Researcher: The target is the SCP2 sterol-binding domain-containing protein from Actinomycetes.

Target sequence: MNATPASGAGGQEAVQRSLENLASRLEKTRGLRDGHALLHLSGAGGGTYVLSTQRGEAAVSRSEAGAVRSDEPPVVEVMGDAETVRAILDGEIDARERFLQGGLQVRGDLRYLSDVALELGLLKHPL

Starting binder: MSEALARLIEEVREYFEGGDKSPDARIRVLEAIQEVWWEYEENGIDEEYGISLEELRRLARRVEA

Here is the predicted structure of the unmutated complex.
């Protein structure tokens, strides 16, 4: 009997779904800034994901083939394993612990990220 | 020594020796740690950095405590 192998396409769908769920929740938070977050994810489900927010609306897109270029710097930039990020977004593993252990790398406005994550319930205490 | 590491050394000294333990001071240290981690991921570890990933993990835990 052969186990079903992990699929990169299935992983990308899962990551996309988790980010789209995050986007929907973000539209209901206060103090959401216009701009974008850039996620450079590795492994199964990897790729470059852009989470953009404009006047209270949020959207997710993905680029596989080319580098994402923007004239504006991202508010937050993340580098890490796609499955780890998906698991964090879905509440399966603790975001704070992975951040403090260096399990993902975050650049940008950490205070803003902390405030938003608190409102979303991804953090119980500020960073 | 890289700019990120130099900044981290300065922020750590200010945080642990300078007496300011405010949320803003804490965030500045965490941001400095992240910049060094980012460099490690981009460039790999080499002896120029003078600090290991394990030492960075221990530092992050101390800042949390």
């Amino acid at each position: 009997m052969n186990a079903t192998p992990a699929s990169g396409a299935g992983g990308q769908e899962a990551v996309q779904r988790s980010l789209e769920n995050l986007a929907s929740r973000l539209e209901k938070t206060r103090g959401l800034r216009d701009g974008h977050a850039l996620l450079h994810l590795s492994g199964a489900g990897g790729g470059t994901y852009v989470l953009s927010t404009q006047r209270g609306e949020a959207a997710v897109s993905r680029s596989e083939a080319g580098a994402v270029r923007s004239d504006e710097p991202p508010v937050v930039e993340v580098m890490g394993d796609a499955e780890t990020v998906r698991a964090i977004l879905d509440g399966e593993i603790d975001a704070r612990e992975r951040f403090l252990q260096g399990g993902l790398q975050v650049r940008g406005d950490l205070r803003y990220l902390s405030d938003v994550a608190l409102e979303l319930g991804l953090l119980k205490h500020p960073l | 020594m890289s700019e990120a590491l130099a900044r981290l050394i300065e922020e750590v000294r200010e945080y642990f020796e300078g007496g300011d333990k405010s949320p803003d001071a804490r965030i500045r240290v965490l941001e400095a740690i992240q910049e060094v981690w980012w460099e490690y991921e981009e460039n790999g570890i080499d002896e120029e950095y003078g600090i290991s990933l394990e030492e960075l993990r221990r530092l992050a835990r101390r800042v949390e405590a």

Modeller: All the structures and binding outcomes here are computed, and none is measured.

Researcher: Take I27→R with L30→I, in the binder's second helix. I27 rests against the target's L110 and L127, and L30 against L127. What happens?

Modeller: Predicted binding is reduced, so the starting design stays. R27 keeps L110 but lies near the target's like-charged R111, while I30 turns to F99. Neither reaches L127. Repulsion and lost hydrophobic contact could both contribute, but the swaps can't be judged separately.

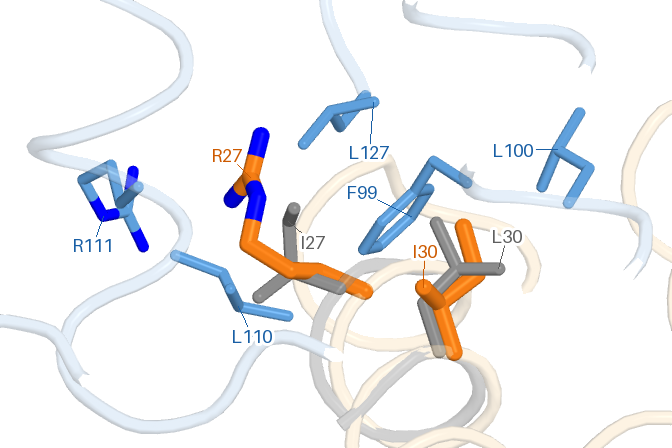
The I27→R and L30→I swaps near target F99, L110, R111 and L127, with old side chains gray, new ones orange and target residues blue. Dashes in these pictures mark polar contacts in a single prediction; the description keeps to bonds found in a majority of the models.

Researcher: And P23→R, in the same helix? The proline only grazes the target's R111.

Modeller: That is predicted to be advantageous, and it becomes the running best. R23 forms a salt bridge with the target's D115 and hydrogen bonds to S114 and the backbone of L127. It also lies against R111, but the new polar bonds apparently outweigh that repulsion.

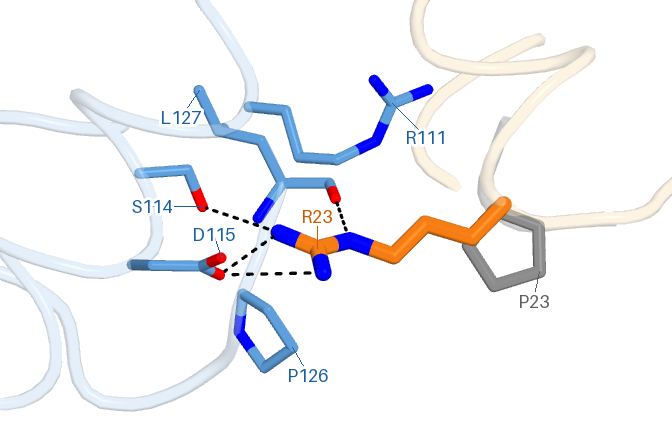
P23→R with target R111, S114, D115 and L127.

Researcher: Binder Q34 touches the target's F99 and V106 and hydrogen bonds to the V106 backbone. What about Q34→I?

Modeller: This variant is less likely to bind, by the model, and is dropped. I34 keeps both neighbours and adds R107 and L110, but cannot make the hydrogen bond. Binder E31 also loses its bond to the L110 backbone, and E35 leaves R107. A stiff side chain, branched near the backbone, may disturb the surrounding fit.

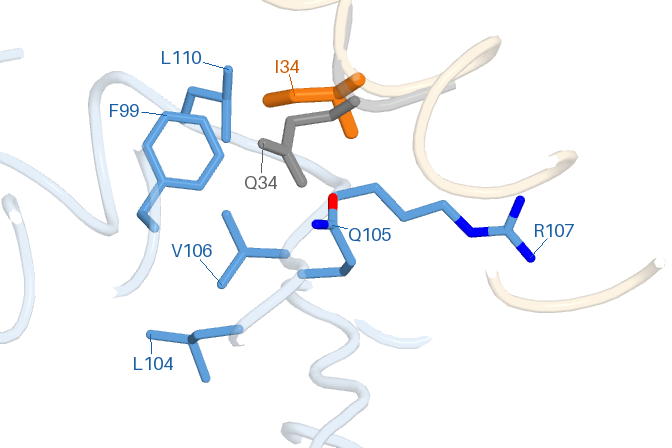
Q34→I with target F99, V106, R107 and L110.

Researcher: Further along the helix, E41 sits against the target's M79 and Q105. How does E41→D fare?

Modeller: It is predicted to be tolerated, and the running best stands. D41 touches the same residues, so a shorter acid seems to suffice.

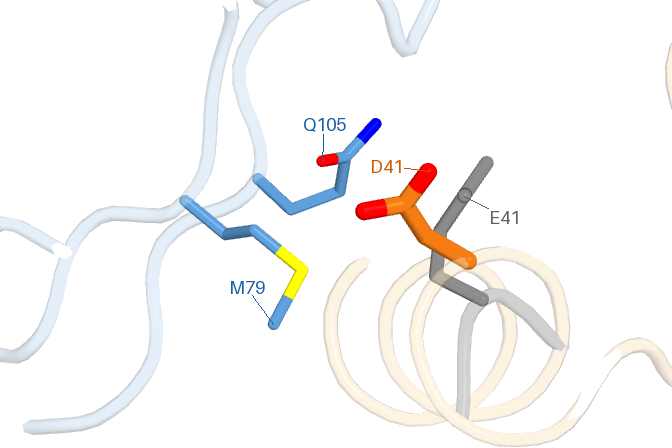
E41→D with target M79 and Q105.

Researcher: Now D24→E with R57→F. Binder D24 makes a salt bridge to the target's R111. R57, in the third helix, lies against Q101 and hydrogen bonds to its backbone.

Modeller: The pair is predicted to impair binding and isn't kept. E24 has no stable partner, and F57 touches Q101 and G102 without the hydrogen bond. Binder L30 gains hydrophobic contacts, evidently without compensating. Either swap could be responsible.

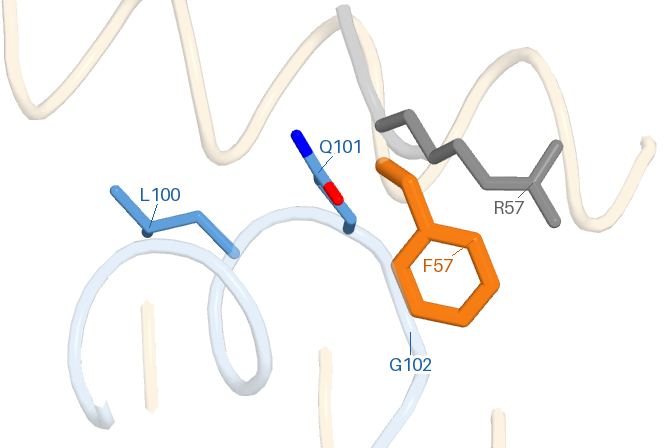
R57→F with target L100, Q101 and G102.

Researcher: What about E31→S? The glutamate touches the target's L110 and hydrogen bonds to its backbone, near the acidic D109.

Modeller: Predicted binding is unchanged, so E31 stays. Serine makes only faint contact with L110. Relief from the like charge may offset the lost bond, or neither may matter much.

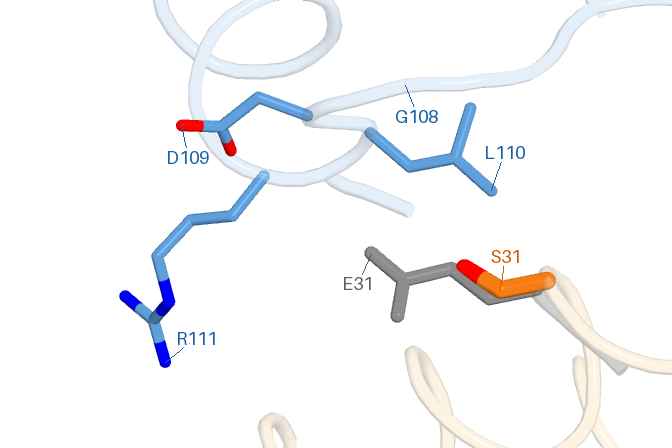
E31→S with target D109 and L110.

Researcher: In the third helix, A60 hardly reaches the target's L100. What does A60→F do?

Modeller: The variant is about as likely to bind, by the model, and isn't carried forward. The ring settles against F99 and L100, while binder E64 loses L100. This may simply trade one contact for another.

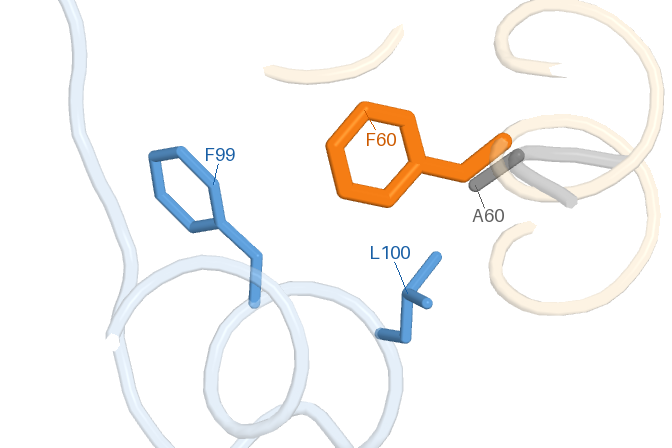
A60→F with target F99 and L100.

Researcher: Back to I27, against the target's L110 and L127. What about I27→N alone?

Modeller: It is predicted to be severely damaging, and isoleucine stays. N27 hydrogen bonds to the L127 backbone but loses the hydrophobic contact with both leucines. A polar bond seems a poor substitute for covering this greasy patch.

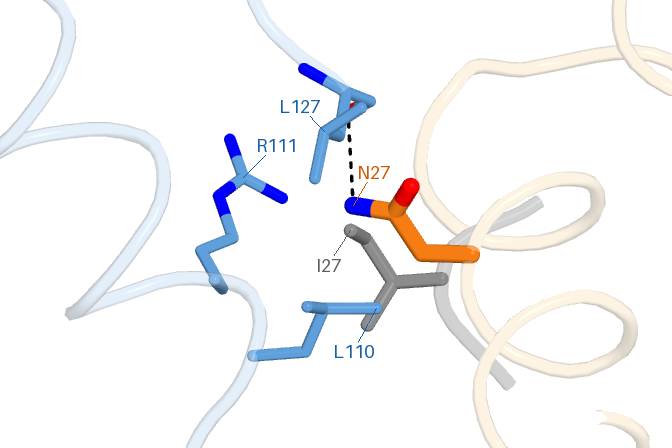
I27→N with target L110, R111 and L127.

Researcher: Binder W38 spreads over the target's H40, E77, V78, M79, Q105, V106 and R107. What happens with W38→E?

Modeller: Predicted binding is greatly reduced, and the swap is discarded. The model can't place the binder reliably, so there are no new contacts to describe. The broad ring probably anchors it on these strands, a surface that a smaller, charged side chain couldn't cover.

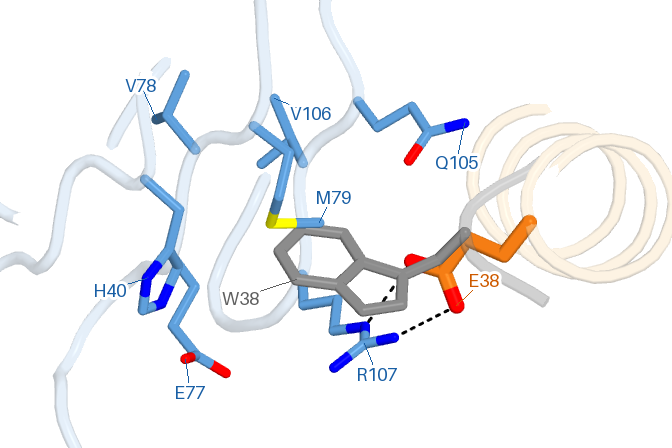
W38→E with target H40, E77, V78, M79, Q105, V106 and R107.

Researcher: And Q34→M, replacing the glutamine that touches target F99 and bonds to the V106 backbone?

Modeller: That is predicted to be tolerated, with no gain to carry forward. M34 retains only F99, so the hydrogen bond looks dispensable. This suggests isoleucine's trouble was its shape, since methionine is unbranched and flexible.

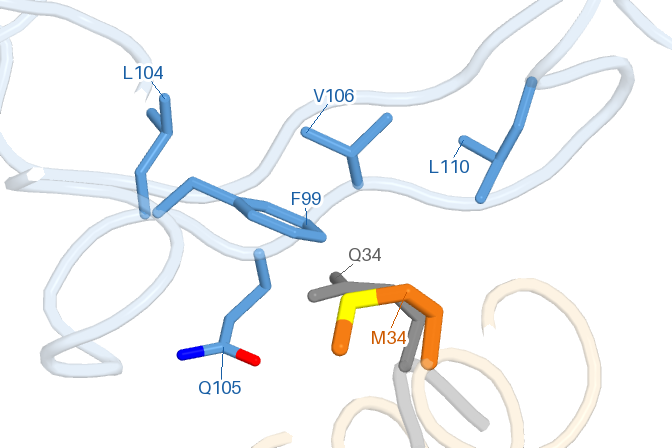
Q34→M with target F99, V106 and L110.

Researcher: What does I27→T do at the contact with the target's L110 and L127?

Modeller: It is predicted to impair binding, though less than asparagine, and is dropped. T27 just brushes L110 and R111. Binder L30 picks up L127, but threonine is probably too small and polar to replace isoleucine.

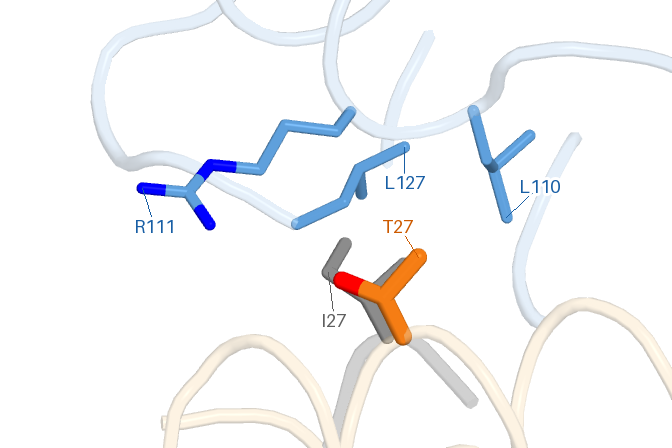
I27→T with target L110, R111 and L127.

Researcher: Take I27→Y with E41→D. The old residues touch the target's L110 and L127, and its M79 and Q105, respectively.

Modeller: Predicted binding is reduced, so neither is kept. Y27 holds both leucines, adds R111 and hydrogen bonds to S114, while D41 keeps only M79. Binder R23, however, loses its bonds to S114 and the L127 backbone. Since E41→D alone is predicted to be neutral, tyrosine is the likelier cause, perhaps by crowding R23.

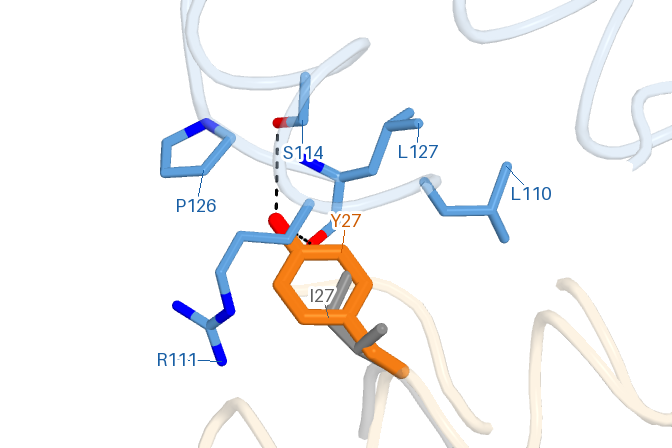
I27→Y with target L110, R111, S114 and L127.

Researcher: What about Q34→A with W37→Q? Q34 has its contacts with target F99 and V106, including the backbone bond, and W37 lies against Q101 and G102.

Modeller: This variant is far more likely to bind, by the model, and becomes the running best. A34 only lightly meets V106 and L110, and Q37 skims F99 and Q105. In the binder's third helix, R57 gains G102, R61 gains L100, and E64 shifts from L100 to lie against R96. These contacts don't readily explain so large a gain. Removing bulk may let the helices seat better, but neither swap can take the credit alone.

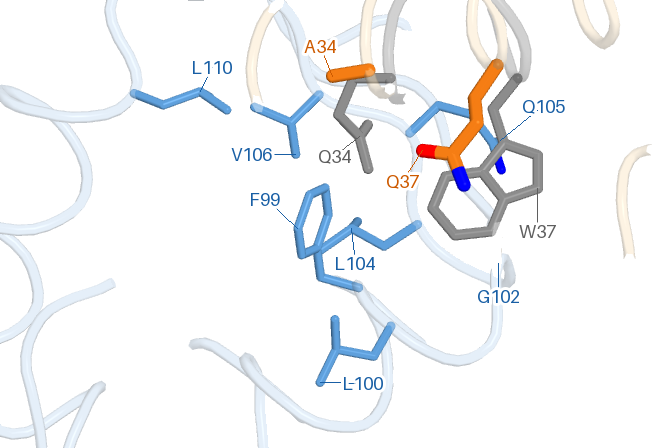
Q34→A and W37→Q with target F99, G102, Q105, V106 and L110.

Researcher: Binder E35 leans on the target's R107. How does E35→A do?

Modeller: Predicted binding is unchanged, and the running best keeps E35. Alanine makes no lasting contact, which suggests that this interaction contributes little.

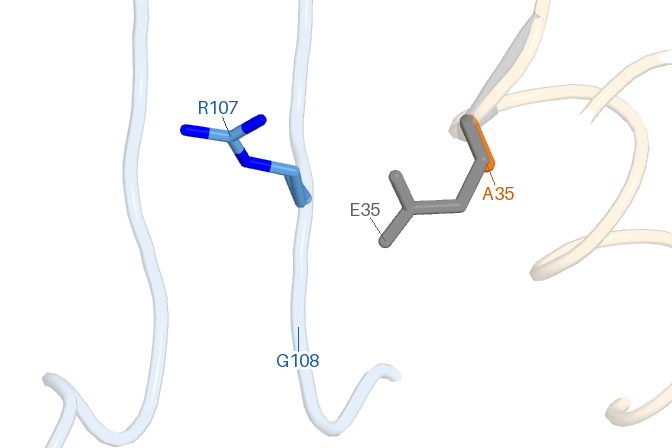
E35→A with target R107 and G108.

Researcher: Near the end of the third helix, E64 touches the target's R96 and forms a salt bridge with it. What about E64→L?

Modeller: It is predicted to improve binding and joins the running best. L64 lies against R96, L100 and L127, and its backbone hydrogen bonds to R96. Binder R26 gains contact with L127, while R57 loses its bond to Q101. Covering the leucines is probably worth more than the salt bridge, for which water competes.

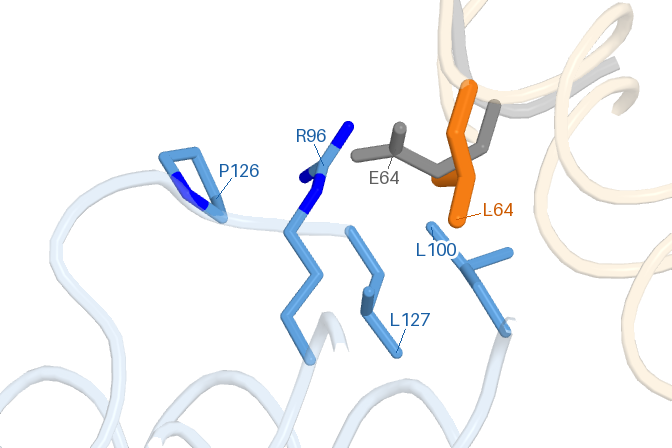
E64→L with target R96, L100 and L127.

Researcher: And E41→N, where the glutamate meets the target's M79 and Q105?

Modeller: The swap is predicted to be damaging and is left out. N41 is only loosely in touch with either residue. The similarly sized aspartate was tolerated in an earlier design, so the negative charge may matter, though no salt bridge is there to explain why.

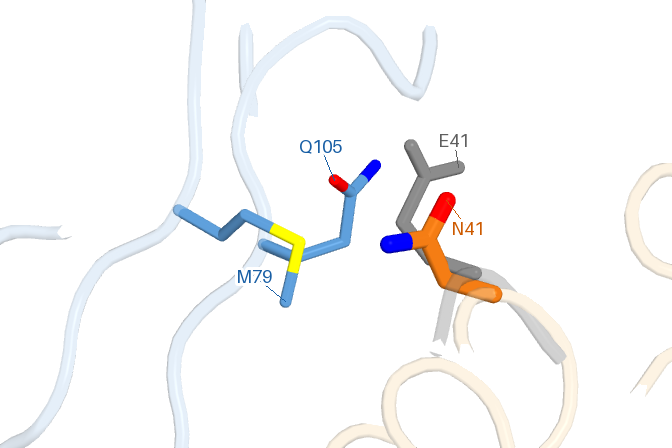
E41→N with target M79 and Q105.

Researcher: What happens with D24→Y, at the salt bridge to the target's R111?

Modeller: It is predicted to be tolerated, and the running best stays. Y24 finds no consistent partner, while binder L30 gains F99, L110 and L127. The salt bridge appears expendable, or those gains make up for it.

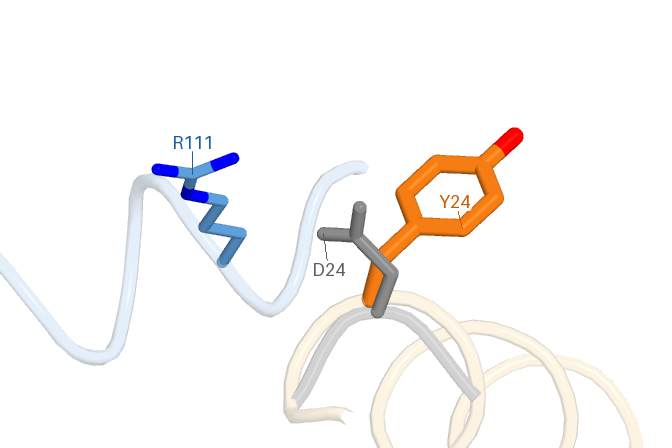
D24→Y with target R111.

Researcher: Which design is best overall?

Modeller: The one carrying P23→R, Q34→A, W37→Q and E64→L. Its predicted binding is greatly improved over the start, and the model is confident about its interface.

Final binder: MSEALARLIEEVREYFEGGDKSRDARIRVLEAIAEVQWEYEENGIDEEYGISLEELRRLARRVLA

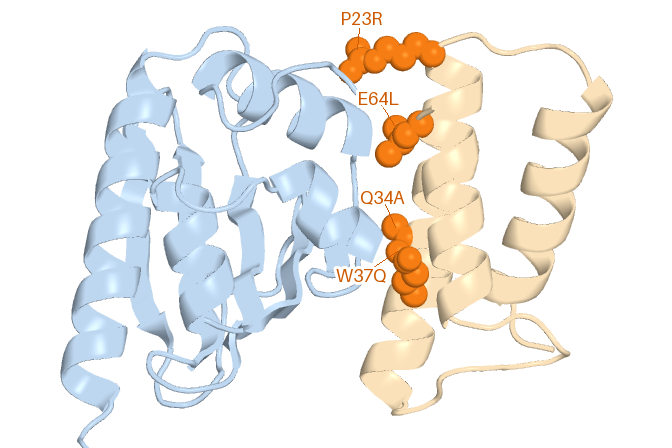
The final complex, with the target pale blue, the binder pale orange and the side chains that differ from the start as orange spheres.

Researcher: So what does this target want from a binder?

Modeller: The predictions favor keeping tryptophan at binder position 38, over the target's strands, and isoleucine at 27, beside L127. At 27, the polar, charged and aromatic replacements all appear in poorer variants. The model also prefers arginine at 23, reaching the target's S114, D115 and L127 backbone, and leucine at 64, covering L100 and L127. Alanine at 34 and glutamine at 37 are favored as a pair, and an acid suits 41.

Positions 24, 31, 35 and 60 look more forgiving, as the single swaps there leave predicted binding about the same. The predictions argue against an acid at 38, isoleucine at 34, asparagine at 41 and bulk that disturbs R23. They give no reason to add contacts for their own sake, since the largest predicted gain comes with smaller side chains.